# An antibody Fv on the ubiquitin-like domain of DSK2b

The surface covered by this antibody Fv lies on the ubiquitin-like domain of Arabidopsis thaliana DSK2b. It comprises a partly hydrophobic sheet face, a loop bearing lysine and arginine, and the surroundings of a short helix. All structures and effects described here are model predictions, untested by experiment.

Target: VAVNIRCSNGTKFSVKTSLDSTVESFKELVAQSSDVPANQQRLIYKGRILKDDQTLLSYGLQADHTIHMVRGSAPS

Starting design: VH: QVQLVQSGAEVKKPGSSVKVSCRASGGSLSDNLLSWVRQAPGQGLEWMGGIVPAIGYAHYAQKFQGRVTITADASTSTAYMELSSLRSEDTAVYYCARQRDFKPGGYGYISYGFAYWGQGTLVTVSS VL: AIRMTQSPSSVSASVGDRVTITCRASQSISSYLAWYQQKPGKAPKLLIYSASSLQSGVPSRFSGSGSGTDFTLTISSLQPEDFATYYCQQDDDLPYTFGPGTKVDIK

Modelled complex:
Amino acid sequence: VAVNIRCSNGTKFSVKTSLDSTVESFKELVAQSSDVPANQQRLIYKGRILKDDQTLLSYGLQADHTIHMVRGSAPS
Amino acid sequence: QVQLVQSGAEVKKPGSSVKVSCRASGGSLSDNLLSWVRQAPGQGLEWMGGIVPAIGYAHYAQKFQGRVTITADASTSTAYMELSSLRSEDTAVYYCARQRDFKPGGYGYISYGFAYWGQGTLVTVSS
Amino acid sequence: AIRMTQSPSSVSASVGDRVTITCRASQSISSYLAWYQQKPGKAPKLLIYSASSLQSGVPSRFSGSGSGTDFTLTISSLQPEDFATYYCQQDDDLPYTFGPGTKVDIK
């Protein structure tokens, strides 16, 4: 399914993914379409931070919905 | 149980600013969106904006863009809403509200409704 | 922004009556719809989330239904404590928006 990403800098793009993918795997897909590496991505859906070890489906994500992205610090 | 406790009522002159606080007691500010909702006398509810406190992400309704700033301080478990360039039509009760506690693993139509509300803060703008 | 409407704007009813309030969204919001009760001088209280799920502690005489654009709140047998204003709210997309409210008054 297609999922929309809205970045804090105003950039928008779409990512095709499976909803049973983990947030961690999804961040790698998002990194292919953005200048934000997966380990610096902070993803927000309906006001909740998406945690790496959960699936997109576990947050109730649906096709064509928007995930907001904020760039965070890379883990050291 | 989480309780949201807001700062007290304020009387303001047009052109000034107001900053209302909302403290989470019995817990911390969560990863969940904390929102500000206002209600003018005799009127309905109006969502102004919200913040995800853990990362400082804020989103504002277009009507308030440029006049409202929403912030959070995790060390005091307190969120703030500041509204500038006040006018008489900004007279309202201002509420903070937080989404239901969320447990991942549900099915596709998970709603996040506001389960926790502060007591409200009356802001009166008059000359 | 997603516009929400409610009907009726007010209703006069007696204790024991069945009361139905409708809410309509300007575009599909799937089931991302909440209902709130508000009494004068008090903060709103969440009744229904996910269009049809009853919030903990809310009496079973309250029920919600609908999906897409059309939603209904039903009070199966109105009680004295149910005279209040009821708001729907979409939480499908930011900015979140509320309906204008429906006042339920004693007849």

The prefixes H: and L: mark the binder's heavy and light chains, each numbered sequentially; unprefixed residues belong to the target. Each candidate is built from the running best, initially the starting design, and compared with it.

## CDR-H3 and the Lys46–Arg48 loop

The first candidate is H:Gln99→Asn/H:Phe102→Tyr. The glutamine hydrogen-bonds to the Lys46 backbone, and the phenylalanine rests against Arg48 and Tyr59. Predicted binding is weaker. No reliable placement emerges, so the shorter amide and the added hydroxyl cannot be judged separately.

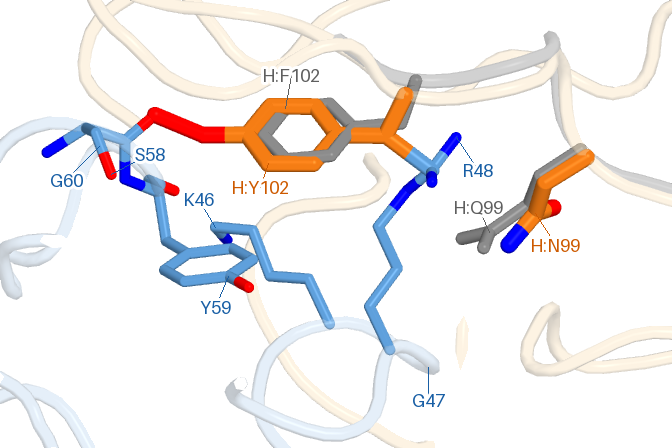
H:Gln99→Asn/H:Phe102→Tyr near Lys46, Arg48 and Tyr59, with old side chains gray, new ones orange and target residues blue. Each close-up shows one of several predicted models, with close polar atoms joined by dashes; some don't hold up in repeat predictions, and the text doesn't count them.

H:Gln99→Asp/H:Asp101→Tyr changes the same glutamine and an aspartate that only grazes Arg48. The predicted effect is negative, and the binding geometry is uncertain. Moving an acid along the loop evidently does not guarantee a useful pairing with the target's basic residues.

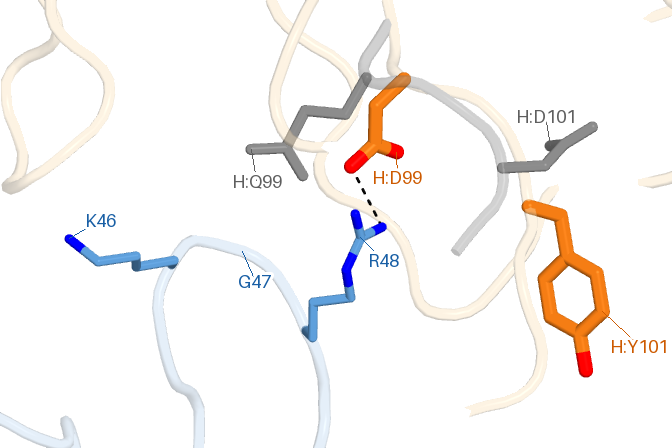
H:Gln99→Asp/H:Asp101→Tyr beside Lys46, Gly47 and Arg48.

In H:Gln99→Arg/L:Tyr96→Trp, the glutamine's partner is a CDR-L3 tyrosine that brushes Lys46 and Gly47. Predicted binding is essentially unchanged, and the starting design stands. The arginine keeps the backbone bond and the tryptophan packs against Lys46, but H:Asn32 loses its hydrogen bond to Arg48. Repulsion between the new arginine and Arg48 may offset any gain.

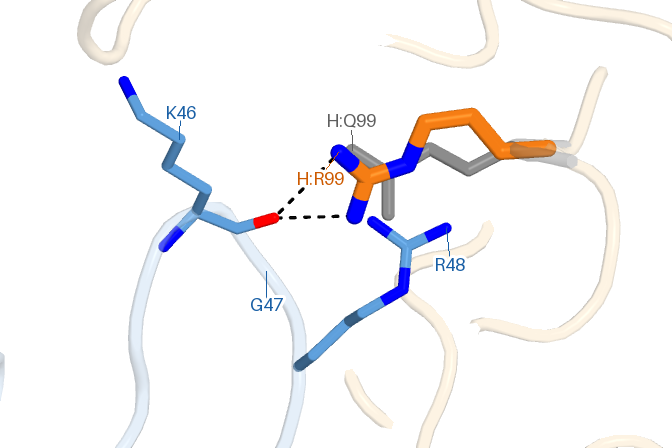
H:Gln99→Arg beside Lys46, Gly47 and Arg48.

## Aromatic contacts on either side of the loop

H:Tyr57→Arg/L:Tyr32→Thr replaces one ring lying on Ile44 and Val70 and another against Lys46 and His65. This candidate is predicted to bind more weakly, with no dependable arrangement on the target. A charge may suit the hydrophobic patch poorly, and threonine offers far less packing surface than a ring.

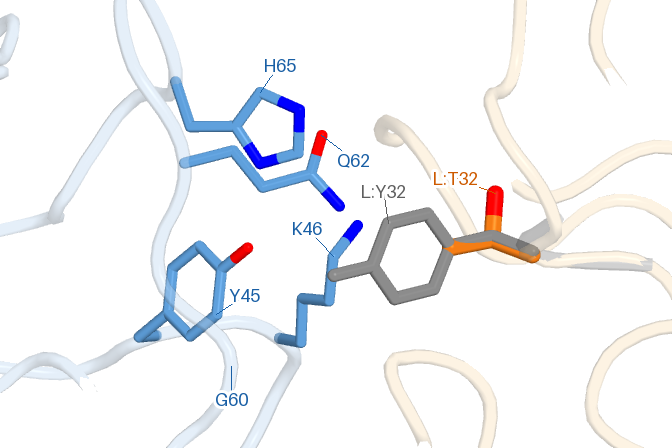
L:Tyr32→Thr, superimposed on the earlier design's pose, near Lys46 and His65.

Next comes H:Leu33→Ser/H:Phe102→Leu. The leucine covers Gly47 and bonds to it backbone to backbone, while the phenylalanine meets Arg48 and Tyr59. The pair is computed to be unfavorable. Its contacts cannot be assigned with confidence, though both substitutions remove nonpolar surface.

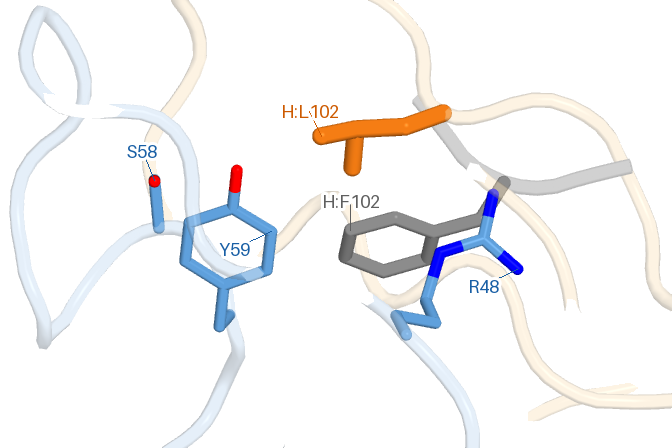
H:Phe102→Leu near Arg48, Ser58 and Tyr59.

H:Tyr112→Val/L:Asp92→Gly alters both flanks of Lys46. The tyrosine lies along Lys46 and Arg48 and bonds to the Tyr59 backbone; the aspartate holds Lys46 by a salt bridge and a backbone hydrogen bond. The change is predicted to weaken binding, and the model finds no convincing pose. Neither replacement can make a side-chain polar bond, which may explain the loss.

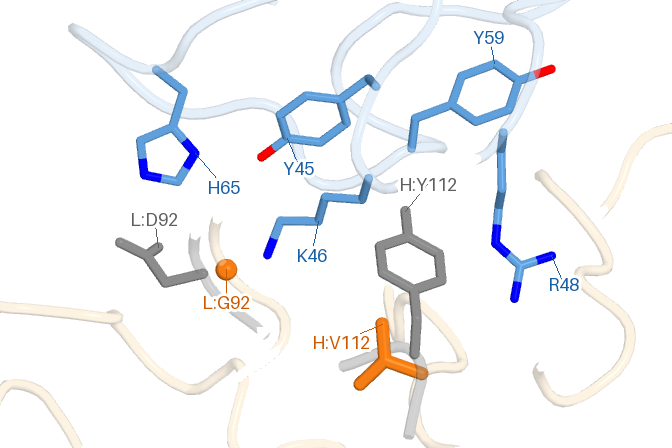
H:Tyr112→Val/L:Asp92→Gly around Lys46, Arg48 and Tyr59.

H:Tyr107→Pro/L:Tyr32→Phe changes a CDR-H3 residue without steady target contact and the ring against Lys46 and His65. Predicted binding is stronger, making this the running best. The phenylalanine retains those contacts and adds Gln62, while the proline stays clear of the target. Better ring seating or a stiffer CDR-H3 could be responsible.

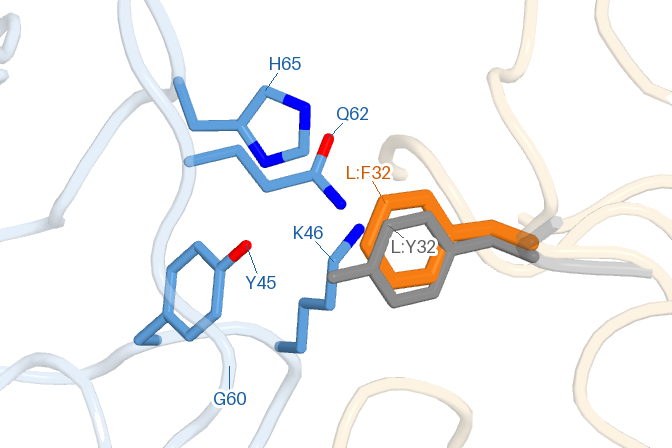
L:Tyr32→Phe among Lys46, Gln62 and His65.

## Backbone and charge contacts around Gly47

H:Leu33→Thr/H:Tyr112→Gln revisits the leucine over Gly47 and the tyrosine spanning Lys46, Arg48 and Tyr59. The predicted effect is neutral, and neither substitution is kept. Threonine preserves the Gly47 contacts and adds a side-chain hydrogen bond, while glutamine lies against Lys46 and bonds to its backbone. These polar contacts may compensate for the missing ring.

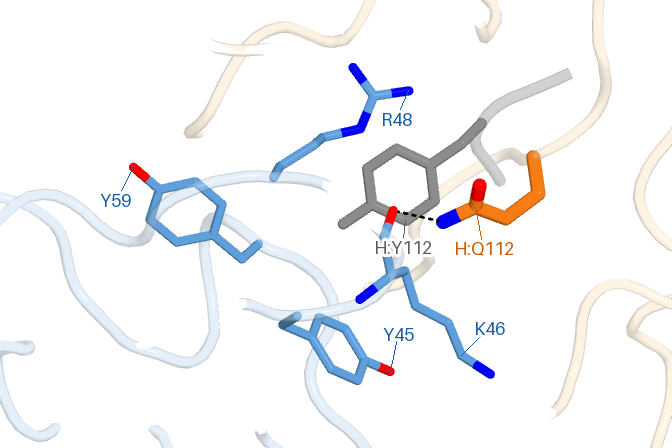
H:Tyr112→Gln near Lys46, Arg48 and Tyr59.

In H:Arg100→Glu/H:Ile110→Leu, the outgoing arginine bonds to Arg48 through its backbone, and the isoleucine touches Gly60. The candidate is predicted to bind more tightly and becomes the running best. Both new residues contact the target only lightly, but H:Pro104 gains packing on Ser58 and Tyr59, and H:Val52 on Ile44, as some other contacts lapse. Charge reversal near Arg48 plausibly helps, although its share is not isolated.

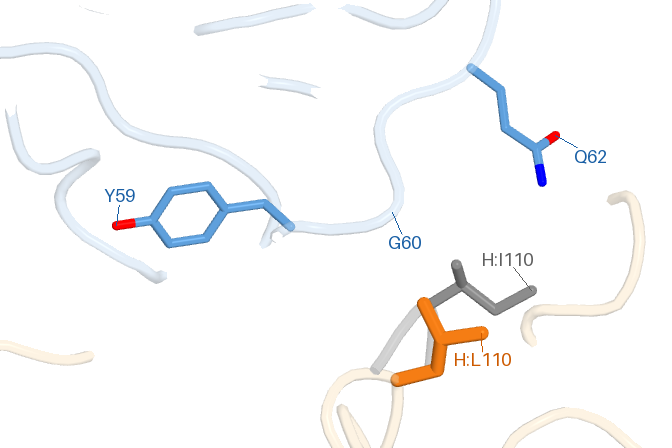
H:Ile110→Leu near Tyr59, Gly60 and Gln62.

H:Tyr57→Arg/L:Asp92→Asn replaces a ring that now covers Ile44, His68 and Val70 and bonds to His68, along with the acid holding Lys46 and now His65. The predicted effect is strongly negative. No trustworthy pose remains, perhaps because hydrophobic packing and a salt bridge are sacrificed together.

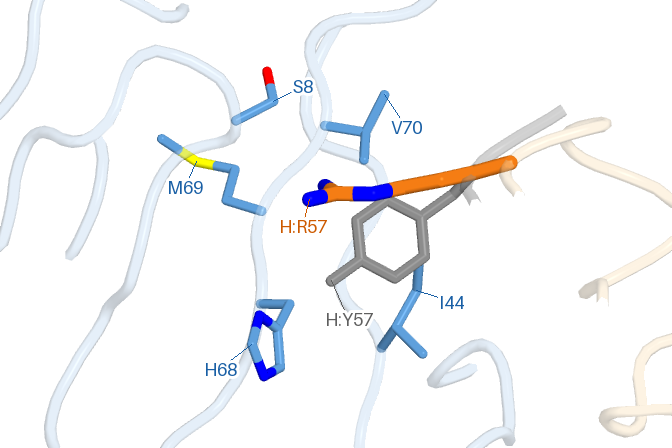
H:Tyr57→Arg over Ile44, His68 and Val70.

H:Asp31→Leu/L:Asp91→Ser removes an acid that by now only skims Ile49 and Lys51, and another whose backbone bonds to Lys46. Predicted binding weakens. The serine keeps that bond and the leucine makes only glancing contacts, while H:Pro104 loses its packing on Ser58 and Tyr59. Reduced negative charge facing a basic surface is one possible cause.

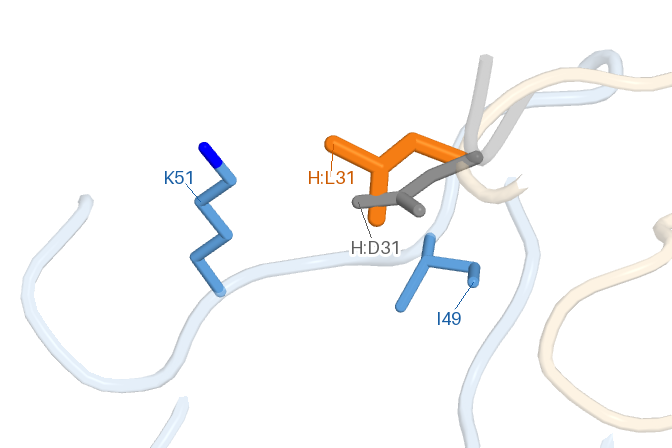
H:Asp31→Leu beside Ile49 and Lys51.

H:Leu33→Phe/L:Asp92→Ser exchanges the leucine on Gly47 and the aspartate engaging Lys46 and His65. The combination is computed to be unfavorable. The phenylalanine merely reproduces the leucine's contacts; the serine keeps the backbone bond but loses the salt bridge and the His65 bond, a likely source of the penalty.

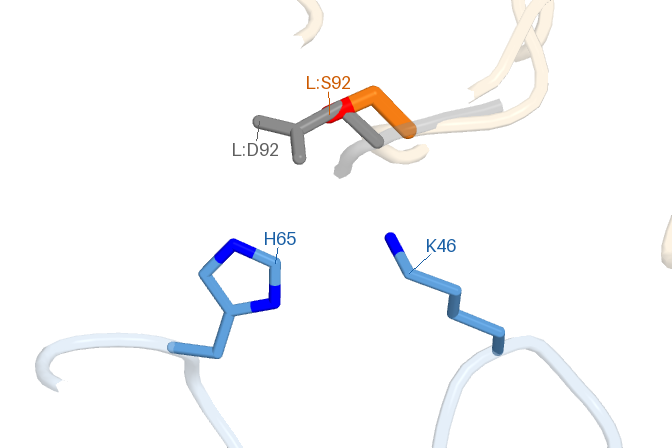
L:Asp92→Ser beside Lys46 and His65.

## The sheet face and the rim

H:Tyr57→Phe/L:Tyr96→Trp concerns the ring on Ile44, His68 and Val70, and the tyrosine that skims Lys46 and Gly47. The predicted effect is positive, and both substitutions enter the running best. Phenylalanine keeps the packing without the His68 hydrogen bond, and tryptophan lies against Lys46. Nonpolar surface seems useful here, but the tryptophan brought no net gain alongside H:Arg99, so the credit remains undivided.

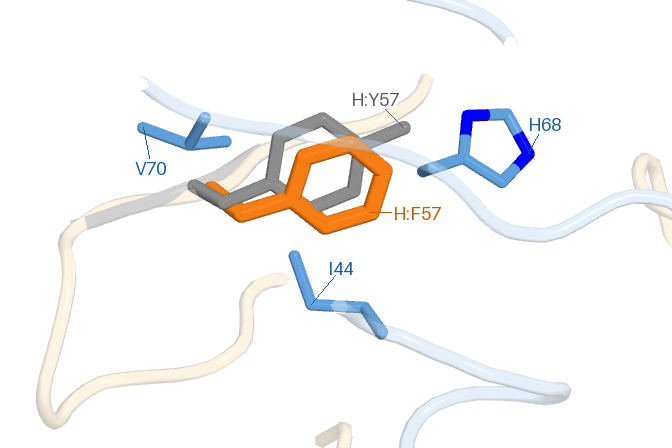
H:Tyr57→Phe over Ile44, His68 and Val70.

H:Leu33→Met/L:Phe32→Tyr changes the cover over Gly47 and restores a hydroxyl to the ring against Lys46, Gln62 and His65. The result is predicted to bind more weakly. Methionine retains the Gly47 contacts, and tyrosine adds hydrogen bonds to Gln62 and the Gly60 backbone. However, H:Gly105 loses its backbone bond with Ser58 and H:Pro104 leaves Tyr59, suggesting that local gains come at the expense of CDR-H3's fit.

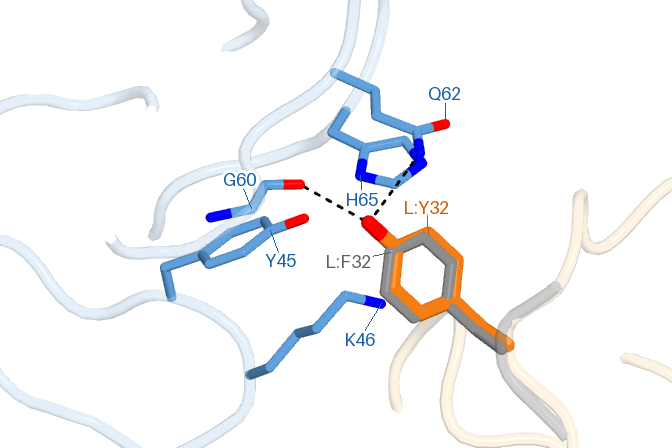
L:Phe32→Tyr near Lys46, Gly60, Gln62 and His65.

H:Leu33→Phe/H:Tyr109→Ile pairs the Gly47 position with a tyrosine resting on Ser58 and Tyr59. This is predicted to weaken binding. The Gly47 contacts persist, but the isoleucine has no steady partner, and H:Pro104 and H:Gly105 both lose their hold on Ser58. The tyrosine may help seat CDR-H3 on the helix, though the added bulk at H:33 could also contribute.

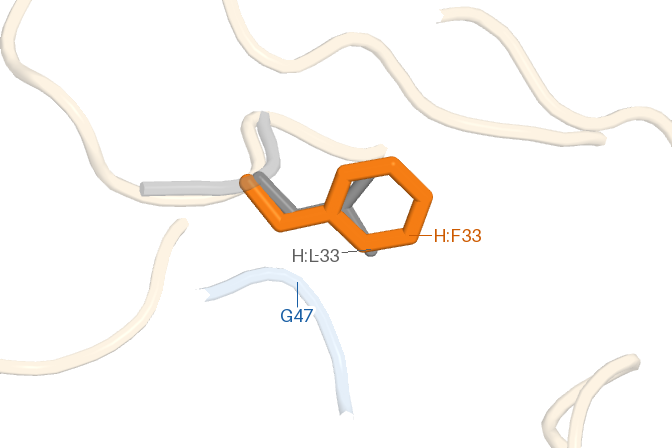
H:Leu33→Phe beside Gly47.

H:Ile55→Val/H:Gln99→Leu shortens a side chain touching Arg42, Ile44, Ile49 and Val70, and removes the amide bonded to Lys46. Predicted binding stays about level, so the running best is retained. Valine no longer reaches Val70, while leucine packs against Gly47 and Arg48. The glutamine's hydrogen bond thus appears replaceable by nonpolar contact.

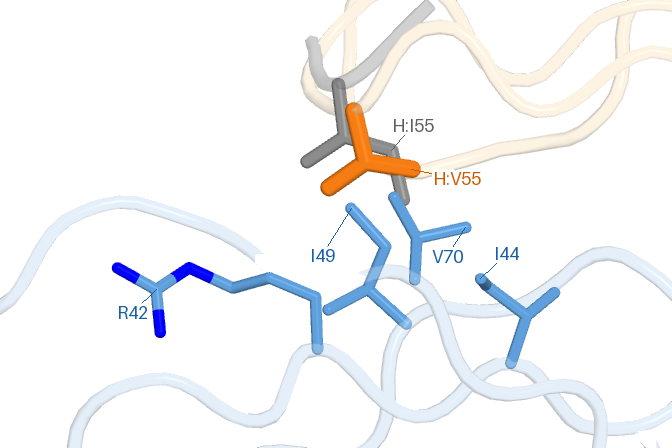
H:Ile55→Val among Arg42, Ile44, Ile49 and Val70.

## The interface as a whole

The best design overall carries H:Tyr57→Phe/H:Arg100→Glu/H:Tyr107→Pro/H:Ile110→Leu/L:Tyr32→Phe/L:Tyr96→Trp. Its predicted binding is much stronger than that of the starting design, and its interface is modelled with moderate confidence.

Final design: VH: QVQLVQSGAEVKKPGSSVKVSCRASGGSLSDNLLSWVRQAPGQGLEWMGGIVPAIGFAHYAQKFQGRVTITADASTSTAYMELSSLRSEDTAVYYCARQEDFKPGGPGYLSYGFAYWGQGTLVTVSS VL: AIRMTQSPSSVSASVGDRVTITCRASQSISSFLAWYQQKPGKAPKLLIYSASSLQSGVPSRFSGSGSGTDFTLTISSLQPEDFATYYCQQDDDLPWTFGPGTKVDIK

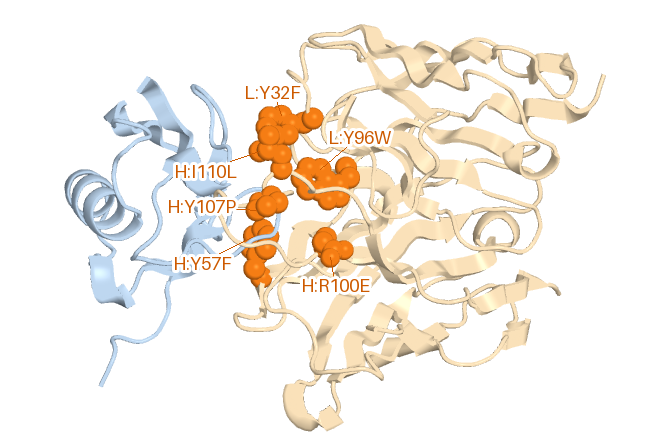
The final complex, with the target pale blue, the binder pale orange and side chains that differ from the start as orange spheres.

The predictions favor enclosing Lys46 with aromatic side chains at L:32, L:96 and H:112, backbone bonds from L:91 and L:92, and an acid at L:92. Every candidate lacking that acid is predicted to bind more weakly. Gly47 takes a backbone bond from H:33, where leucine serves well, and near Arg48 the favored design has H:Phe102 and glutamate at H:100. The sheet face suits nonpolar groups, aliphatic at H:55 and aromatic at H:57, while H:Pro104, H:Gly105 and H:Tyr109 cover the helix at Ser58 and Tyr59.

Because substitutions come in pairs, individual preferences remain inferences. The predictions argue against arginine on the Ile44 patch, short polar residues at H:99, larger ones such as phenylalanine or methionine at H:33, and extra hydrogen bonds gained at the cost of the helix contacts.